# Tuning an antibody against snaclec CHH-B, swap by swap

Our starting design is an antibody Fv modelled against snaclec CHH-B subunit beta, from Crotalus rattlesnakes. Every structure and outcome here is a computational prediction, untested by experiment.

Target: DCPSDWSSYEGHCYRVFQQEMTWDDAEKFCTQQHTGGHLVSFRSSEEVDFLVSILKFDLFWMGWRDIWNERRLQWSDGTKVNYKAWSAEPECIVCRATDNQWLSTSCSKTHNVVCKF

Starting design: VH: QVQLQESGAELVRPGASVKLSCKASGYTFTNYTMNWVKQRPGQGLEWIGNINPYNGYTNYNQKFKDKATLTVDKSSNTAYIQLSSPTSEDSAVYYCTRGSDWFDYWGQGTTLTVSA VL: DIQLTQSPALMSASPGEKVTMTCSASSSLRGVYWYQQKPRSSPKPWIYLTKKLASGVPARFSGSGSGTSYSLTISSMEAEDAATYYCQQHDGDPITFGGGTKLELK

A model of the two together, with the target as the first chain:
């Protein structure tokens, strides 16, 4: 039972927006579209296949942010990692629909939005 | 039915600022980026820039950054392009068109003529 | 700016002929988009994501290509296909269009 203009798949509702935003703006946008709305997440390759069937664009944001914080770093000599001087911006994940590949990119770039709830 | 209805043809003198409009209907205005495209007679298409009606943010083709100003009025579902200090080089058809990667609906075009 | 060069600029074809026109990019793209424009009319979306047909586009049209080289093909020319075709890219800033291929009925 999805709202008008939303597509249904296995208990969830999805909507594609031809509108490029930064990751933070896109996530905020999705939370404003419906209660429980967020940028899309995927539980399986079948879910991705469903989304690809309704997409009108190749690249879109996924609901995954700041992958650099997922890494655990150690100096090989055992020195504690207290100092960091990364030059890279925070990374976010885009999905490339044409080959179902997940790419990291700057969260400040703009990409199309897919919302799920 | 999605429609983009542009304002009527304009004849202006050089230097007189002009503002063209594009009224959207048949969809949620704030869910789609709005673009402006210029076409001079017998020539191809030039992308001027776009505006995100959700947050008002604009991106301009650097060629047009000092010429065009894009705005929206969310209450009337209308997008605008303002051309400053027009010259004969600005005589063209101006289209509004919806989309991000590609443009799925186009207005009918507004002809702007800048007289000598 | 990513330059898109369309070839040929002008071509003609008789009904039933196969038509192929090209769009070359100055740098590698993820894909292109095509528009059909007839005189005194706005462009119409024709092909998106390199090869997917927009709504209402006859099946005789196809798109192909990758990298810097793309094409639009009409398997069998019809009179209604006479128009100017533009390719477009979104991979670079700004968005750019090709100069167009004008296809005339012979």
């Amino acid at each position: 039972d999805c709202p008008s203009d939303w597509s249904s798949y296995e208990g969830h509702c999805y909507r594609v927006f031809q509108q490029e935003m930064t990751w933070d703006d896109a996530e905020k946008f999705c939370t404003q579209q419906h209660t429980g709305g967020h940028l899309v997440s995927f539980r399986s390759s079948e879910e991705v296949d469903f989304l690809v069937s309704i997409l009108k664009f190749d690249l879109f944001w996924m609901g995954w942010r700041d992958i650099w914080n997922e890494r655990r770093l150690q100096w090989s000599d055992g020195t504690k990692v207290n100092y960091k001087a990364w030059s890279a911006e925070p990374e976010c994940i885009v999905c490339r629909a044409t080959d179902n590949q997940w790419l990291s990119t700057s969260c400040s770039k703009t990409h199309n939005v897919v919302c799920k709830f | 039915q999605v429609q983009l209805q542009e304002s009527g043809a304009e004849l202006v003198r050089p230097g007189a600022s002009v503002k063209l409009s594009c009224k959207a209907s048949g969809y949620t205005f704030t869910n789609y980026t709005m673009n402006w495209v210029k076409q001079r007679p017998g020539q191809g298409l030039e992308w001027i820039g776009n505006i995100n009606p959700y947050n008002g943010y604009t991106n301009y083709n650097q060629k047009f950054k000092d010429k065009a100003t894009l705005t929206v009025d969310k209450s009337s579902n209308t997008a605008y392009i303002q051309l400053s200090s027009p010259t004969s080089e600005d005589s063209a058809v101006y289209y509004c068109t919806r989309g991000s990667d590609w443009f799925d609906y186009w207005g009918q075009g507004t002809t702007l003529t800048v007289s000598a | 700016d990513i330059q898109l060069t369309q070839s040929p600029a002008l071509m003609s074809a008789s009904p039933g002929e196969k038509v192929t026109m090209t769009c070359s990019a100055s740098s590698s793209l993820r894909g292109v988009y095509w528009y059909q424009q007839k005189p005194r009319s706005s462009p119409k979306p024709w092909i998106y994501l390199t090869k997917k047909l927009a709504s209402g586009v006859p099946a005789r049209f196809s798109g192909s290509g990758s990298g810097t080289s793309y094409s639009l093909t009409i398997s069998s020319m019809e009179a209604e296909d006479a128009a100017t075709y533009y390719c477009q890219q979104h991979d670079g800033d700004p968005i750019t269009f090709g100069g167009g291929t004008k296809l005339e009925l012979k």

Numbering runs sequentially along each chain. Binder residues carry a VH or VL label, and all others belong to the target.

The VH loops gather around the target stretch from Phe17 to Met21. VH Asn31 and VH Tyr32 rest against Phe17 and Gln18 respectively, while VH Tyr54 lies across Met21 and Phe29. VH Ser100 and VH Asp101 hydrogen-bond to Asn112. Alongside, VL covers Lys56 to Leu59, with a salt bridge from VL Arg30 to Asp58.

Each variant is built from, and compared with, the best design so far: the parent sequence.

## 1. VH N55R and W102F

This variant is predicted to outperform the parent sequence. VH Asn55 only grazes Asp25, whereas the longer, positive arginine forms a salt bridge with it, a plausible source of the gain. VH Phe102 gives up the tryptophan's contacts with Lys56 and bonds to Gln18 through its own backbone. Both swaps carry forward, their contributions unseparated.

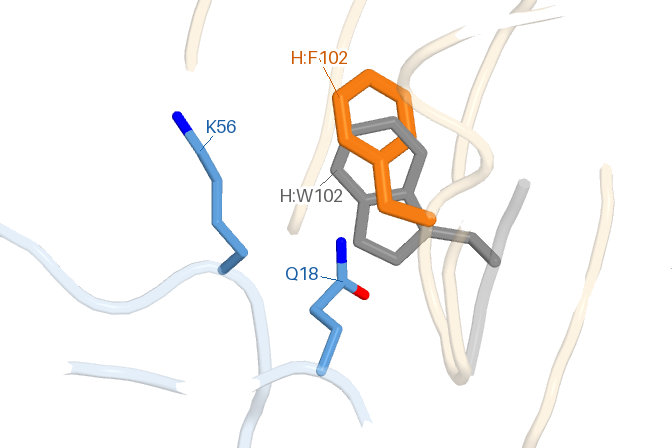
VH W102F near Gln18 and Lys56, with the old side chain gray, the new one orange and target residues blue. The close-ups each come from a single predicted structure, whose polar contacts are dashed; the text goes by what most predictions agree on, which may be fewer bonds.

## 2. VH D101S and VL H90Y

For predicted binding, this pair is harmful. VH Ser101 keeps a backbone bond to Gln18 but loses the aspartate's contact with Phe57 and hydrogen bond to Asn112. VL Tyr90 drops the histidine's bond to Glu20. Removing a negative charge near Glu20 apparently cannot repay these losses, and the parent stays.

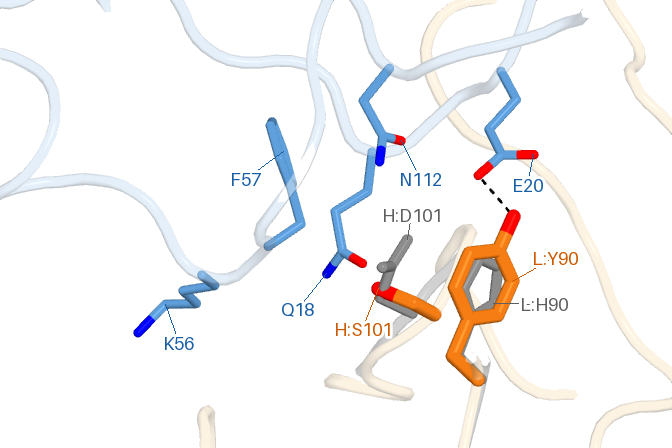
VH D101S and VL H90Y with Glu20, Phe57 and Asn112.

## 3. VH Y32F and Y54V

The computed verdict is strongly unfavorable, and the variant finds no reliable placement. In the parent, VH Tyr54 covers Met21 and Phe29 and hydrogen-bonds to Gln32. Valine is probably too short for that job, though VH Tyr32 loses its hydroxyl at the same time.

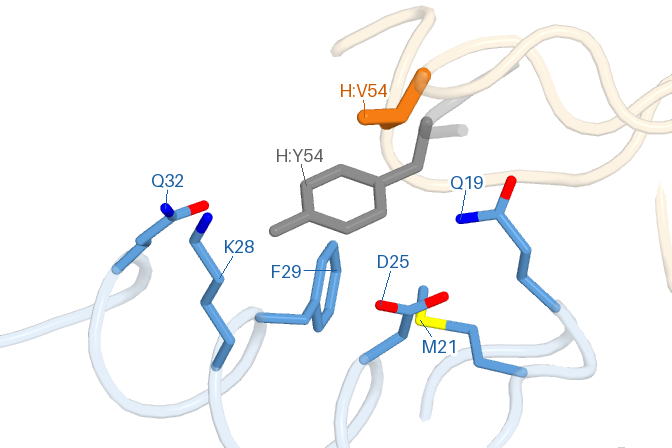
VH Y54V overlaid on the parent's pose, near Met21, Phe29 and Gln32.

## 4. VH R55W, S100L and F102R

In the modelled complex, this variant binds far less favorably than the parent. Its position is uncertain, so we can only reason from what is removed: the charge that pairs with Asp25 and the serine hydroxyl that can bond to Asn112. VH Arg102 may also sit uncomfortably near positive Lys56.

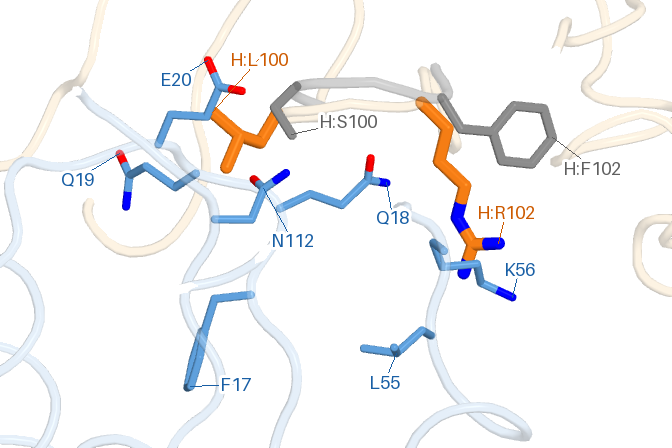
VH S100L and F102R on the parent's pose, near Gln18, Lys56 and Asn112.

## 5. VH N31G and Y32F

This variant shows improved predicted binding. VH Gly31 trades the asparagine's contacts with Phe17, Gln19 and Phe29 for a backbone-to-backbone hydrogen bond with Gln18. VH Phe32 now meets Phe17 as well as Gln18, and VH Thr28 gains a bond to Arg15. Glycine may let the loop settle closer.

Both swaps join the parent sequence. Since VH Y32F is tolerated here, VH Y54V looks the likelier culprit in variant 3.

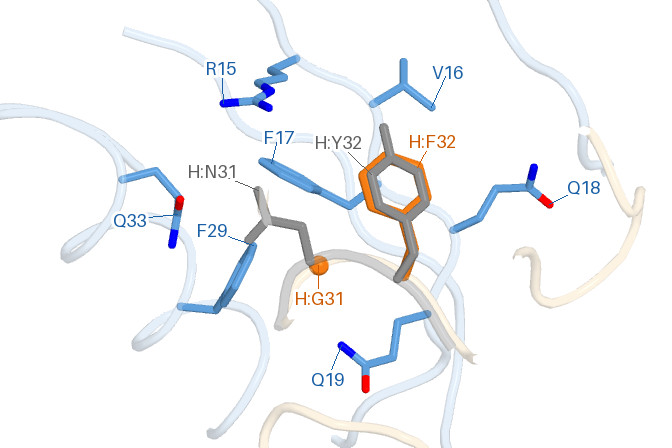
VH N31G and Y32F with Arg15, Phe17 and Gln18.

## 6. VH T28D and N52Y, with VL L49N

The prediction puts this variant far below the parent, with no dependable binding geometry. VH Asn52 normally sits against Gln19 and bonds to the Glu20 backbone, where a tyrosine may not fit. The other swaps alter the threonine that bonds to Arg15 and the leucine lying against Lys56 and Phe57, so the cause stays open.

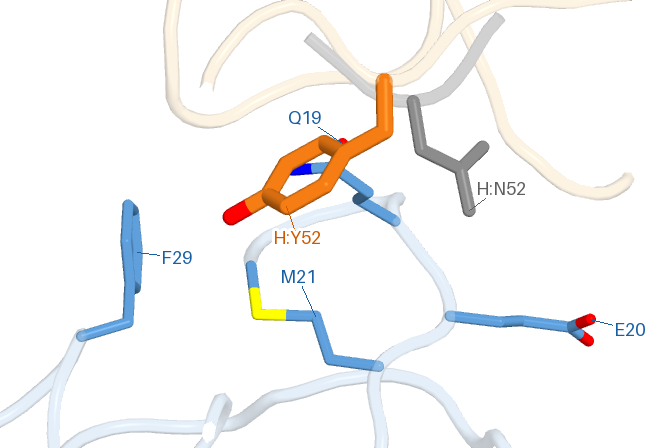
VH N52Y on the parent's pose, near Gln19, Glu20 and Met21.

## 7. VL R30W, H90R and D91T

Together, these swaps are inconsequential for predicted binding. VL Arg90 makes a salt bridge with Glu20, which the parent's histidine only brushes. VL Trp30 loses the bridge to Asp58, and VL position 91 has no lasting contact either way. Gain and loss may cancel, and nothing is kept.

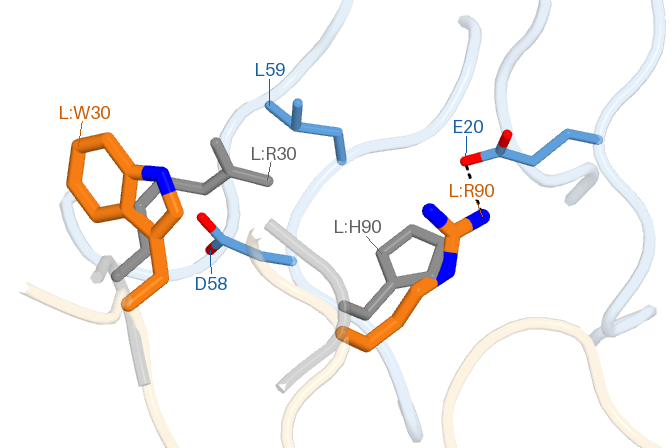
VL R30W and H90R with Glu20, Asp58 and Leu59.

## 8. VH G31D and R55N

The computed call is unfavorable. Returning to VH Asn55 removes the Asp25 salt bridge. VH Asp31 sits much as the original asparagine does, against Phe17 and Phe29, while glycine's bond to Gln18 and the VH Thr28 bond to Arg15 disappear. This looks like a partial undoing of the earlier gains.

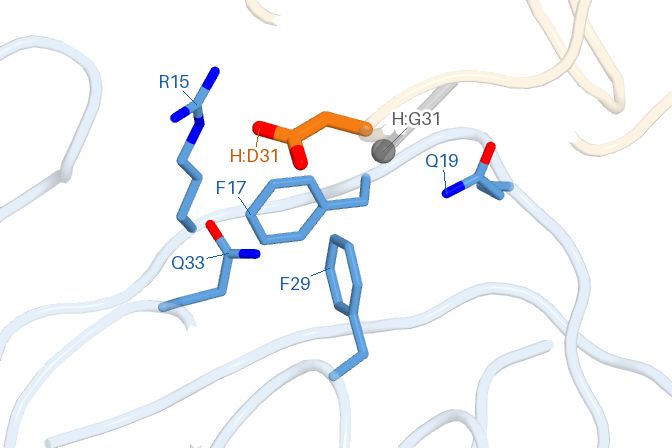
VH G31D with Arg15, Phe17, Gln19 and Phe29.

## 9. VL R30W and H90R

As modelled, this variant binds about as favorably as the parent, which stays. The Glu20 salt bridge again replaces the one to Asp58, and this time VL Trp30 leans on the target's Arg96. Comparison with variant 7 suggests that VL D91T matters little in this setting.

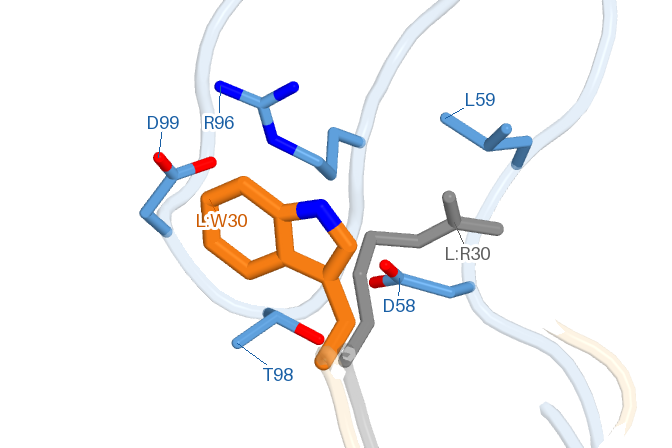
VL R30W with Asp58, Leu59 and Arg96.

## 10. VH F32N, Y54R and R55S

This variant shows greatly reduced predicted binding and cannot be placed with confidence. Polar side chains replace the rings that cover Phe17, Met21 and Phe29, and serine cannot form a salt bridge with Asp25. Any of these losses could contribute.

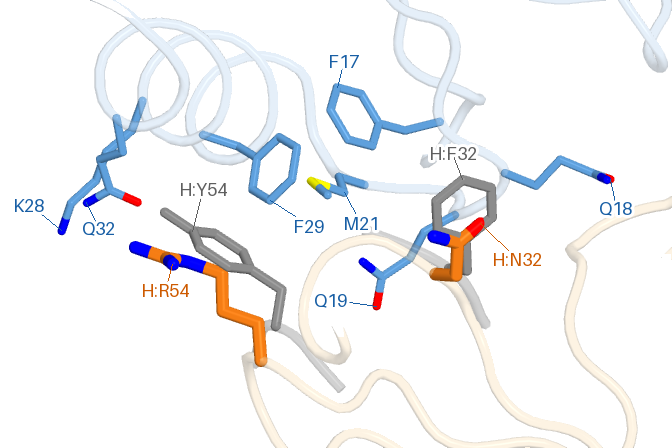
VH Y54R and F32N on the parent's pose, near Phe17, Met21 and Phe29.

## 11. VH T33P, S100E and D101E

This binder is predicted to underperform the parent by a wide margin, and its pose is unresolved. VH Thr33 pairs its backbone with that of Gln18, which proline, lacking an amide hydrogen, could disrupt. The glutamates would also crowd negative charge near Glu20.

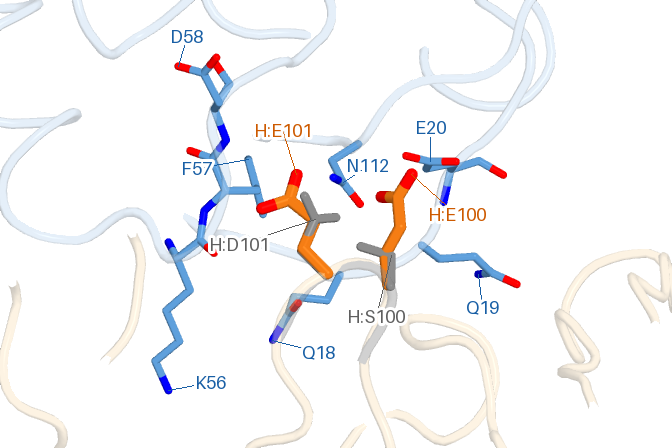
VH D101E and S100E on the parent's pose, near Gln18, Glu20 and Asn112.

## 12. VH G31K and Y54L

For modelled binding, the pair is very harmful, leaving no trustworthy structure. Lysine adds a long side chain where glycine approaches the Gln18 backbone. Leucine stays hydrophobic but lacks tyrosine's broad face for Met21 and Phe29 and its hydroxyl. Either change might explain the drop.

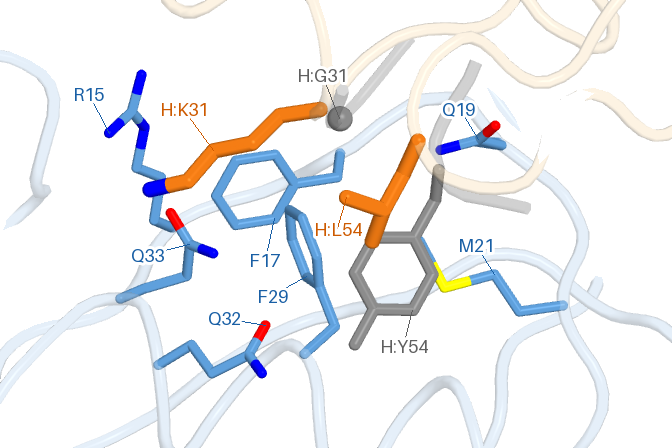
VH Y54L and G31K on the parent's pose, near Phe17, Met21 and Phe29.

## 13. VH G31Y and F32L

The predicted effect is strongly unfavorable, again without a settled pose. Bulk replaces VH Gly31, and the neighboring ring that rests on Phe17 and Gln18 is gone. Moving the aromatic residue one place along the loop seems to be no substitute.

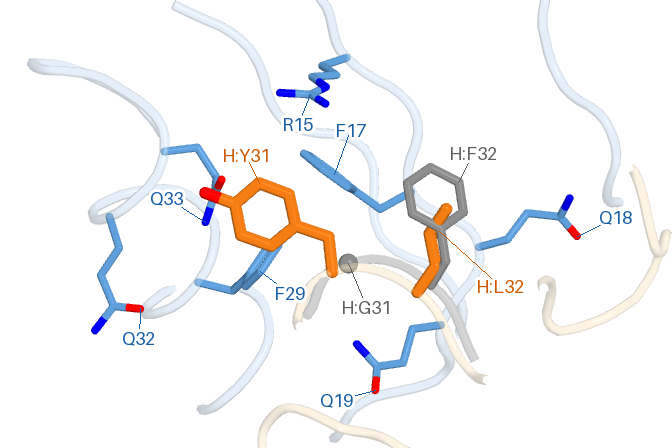
VH F32L and G31Y on the parent's pose, near Phe17 and Gln18.

## 14. VL R30G and Y33R

In the computed complex, this variant binds about as well as the parent and is not kept. Neither new residue holds a steady contact, so the Asp58 salt bridge and the tyrosine's faint touch on Lys56 and Phe57 appear dispensable. That weakens the idea of cancelling salt bridges in variant 7.

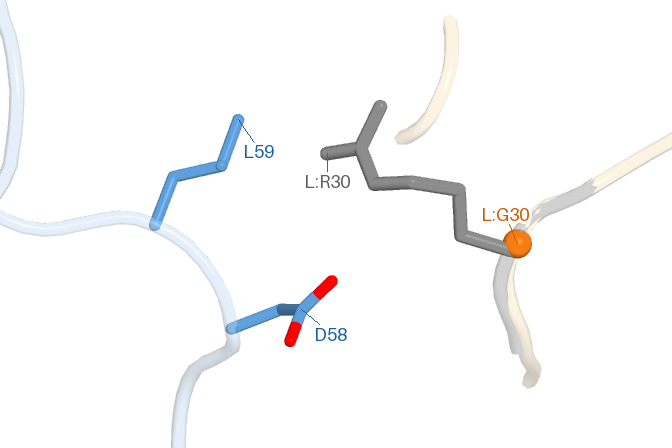
VL R30G with Asp58 and Leu59.

## 15. VH Y57N, with VL H90R and D91T

This variant shows improved binding in the prediction, and all three swaps carry forward. VL Arg90 bridges to Glu20, now with VL Arg30 still present. VH Asn57 replaces a tyrosine that only skims Asp25, and neither it nor VL Thr91 engages the target.

Elsewhere, VH Thr33 and VH Ser100 gain bonds to the Gln18 backbone, while VH Asn52 and VH Tyr54 lose theirs to Glu20 and Gln32. The new bridge may help, but it also appears in the neutral variants 7 and 9, so it cannot take sole credit.

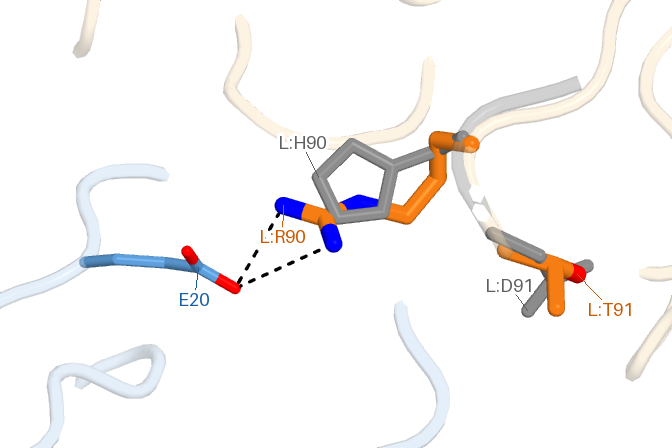
VL H90R and D91T with Glu20.

## 16. VH T33A and D101Q, with VL Y33L

This variant is expected to underperform the parent. VH Ala33 keeps its backbone pairing with Gln18 but loses the hydroxyl's bond. VH Gln101 lets go of Phe57 and Asn112, as serine does in variant 2, and VL Leu33 loses the tyrosine's bond to the Lys56 backbone. Contacts regained elsewhere, including VH Tyr54 to Gln32, apparently do not compensate.

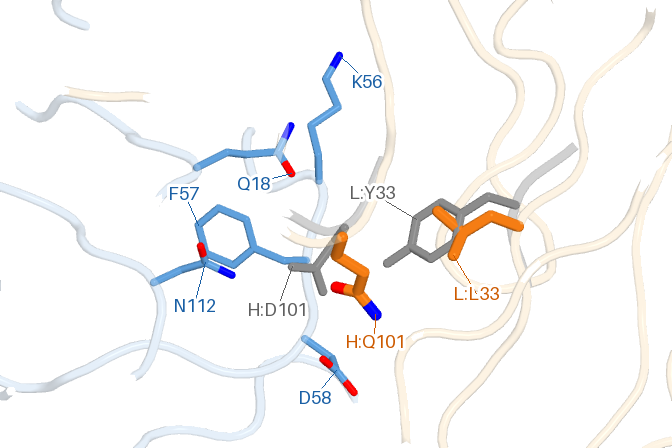
VH D101Q and VL Y33L with Lys56, Phe57 and Asn112.

## 17. VH S100K and F102N

For predicted binding, these swaps are very harmful, and no clear pose emerges. Lysine might seem a good match for nearby Glu20, but VH Ser100 sits between Gln18 and Asn112, where there may be little room. Asparagine also removes the ring lying against Lys56.

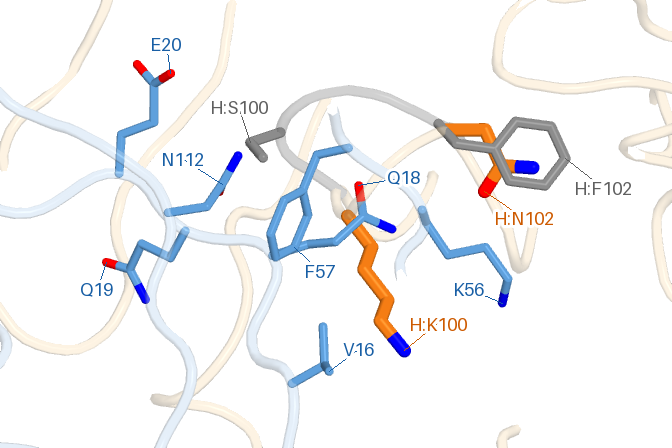
VH S100K and F102N on the parent's pose, near Gln18, Lys56 and Asn112.

## What this target wants

The best design is variant 15, carrying VH N31G, Y32F, N55R, Y57N and W102F with VL H90R and D91T. It is predicted to bind far better than the start, though confidence in its interface is moderate.

Final design: VH: QVQLQESGAELVRPGASVKLSCKASGYTFTGFTMNWVKQRPGQGLEWIGNINPYRGNTNYNQKFKDKATLTVDKSSNTAYIQLSSPTSEDSAVYYCTRGSDFFDYWGQGTTLTVSA VL: DIQLTQSPALMSASPGEKVTMTCSASSSLRGVYWYQQKPRSSPKPWIYLTKKLASGVPARFSGSGSGTSYSLTISSMEAEDAATYYCQQRTGDPITFGGGTKLELK

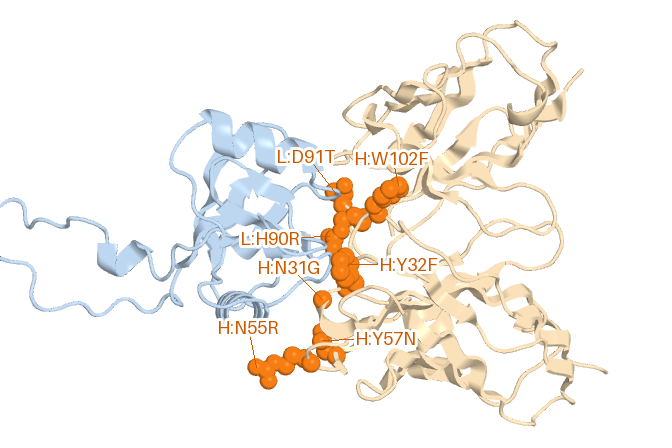
The final complex, with the target pale blue, the binder pale orange and side chains changed from the start as orange spheres.

The predictions favor a binder whose VH backbone hydrogen-bonds closely along Gln18 and Gln19. Small residues seem to suit that approach: glycine at VH 31, threonine at VH 33 and serine at VH 100. Beside them, rings at VH 32 and 54 cover the hydrophobic patch of Phe17, Met21 and Phe29.

Around this core, the favored design pairs arginines at VH 55 and VL 90 with Asp25 and Glu20. It keeps VH Asp101 against Phe57 and Asn112 despite the like charge nearby, and VH Phe102 against Lys56. The VL Arg30 bridge to Asp58 appears optional.

The predictions argue against bulk at VH 31, 52 or 100, non-aromatic residues at VH 32, 54 or 102, and replacing VH Asp101. Because every variant combines swaps, these preferences are inferences, firmest where several different replacements point the same way.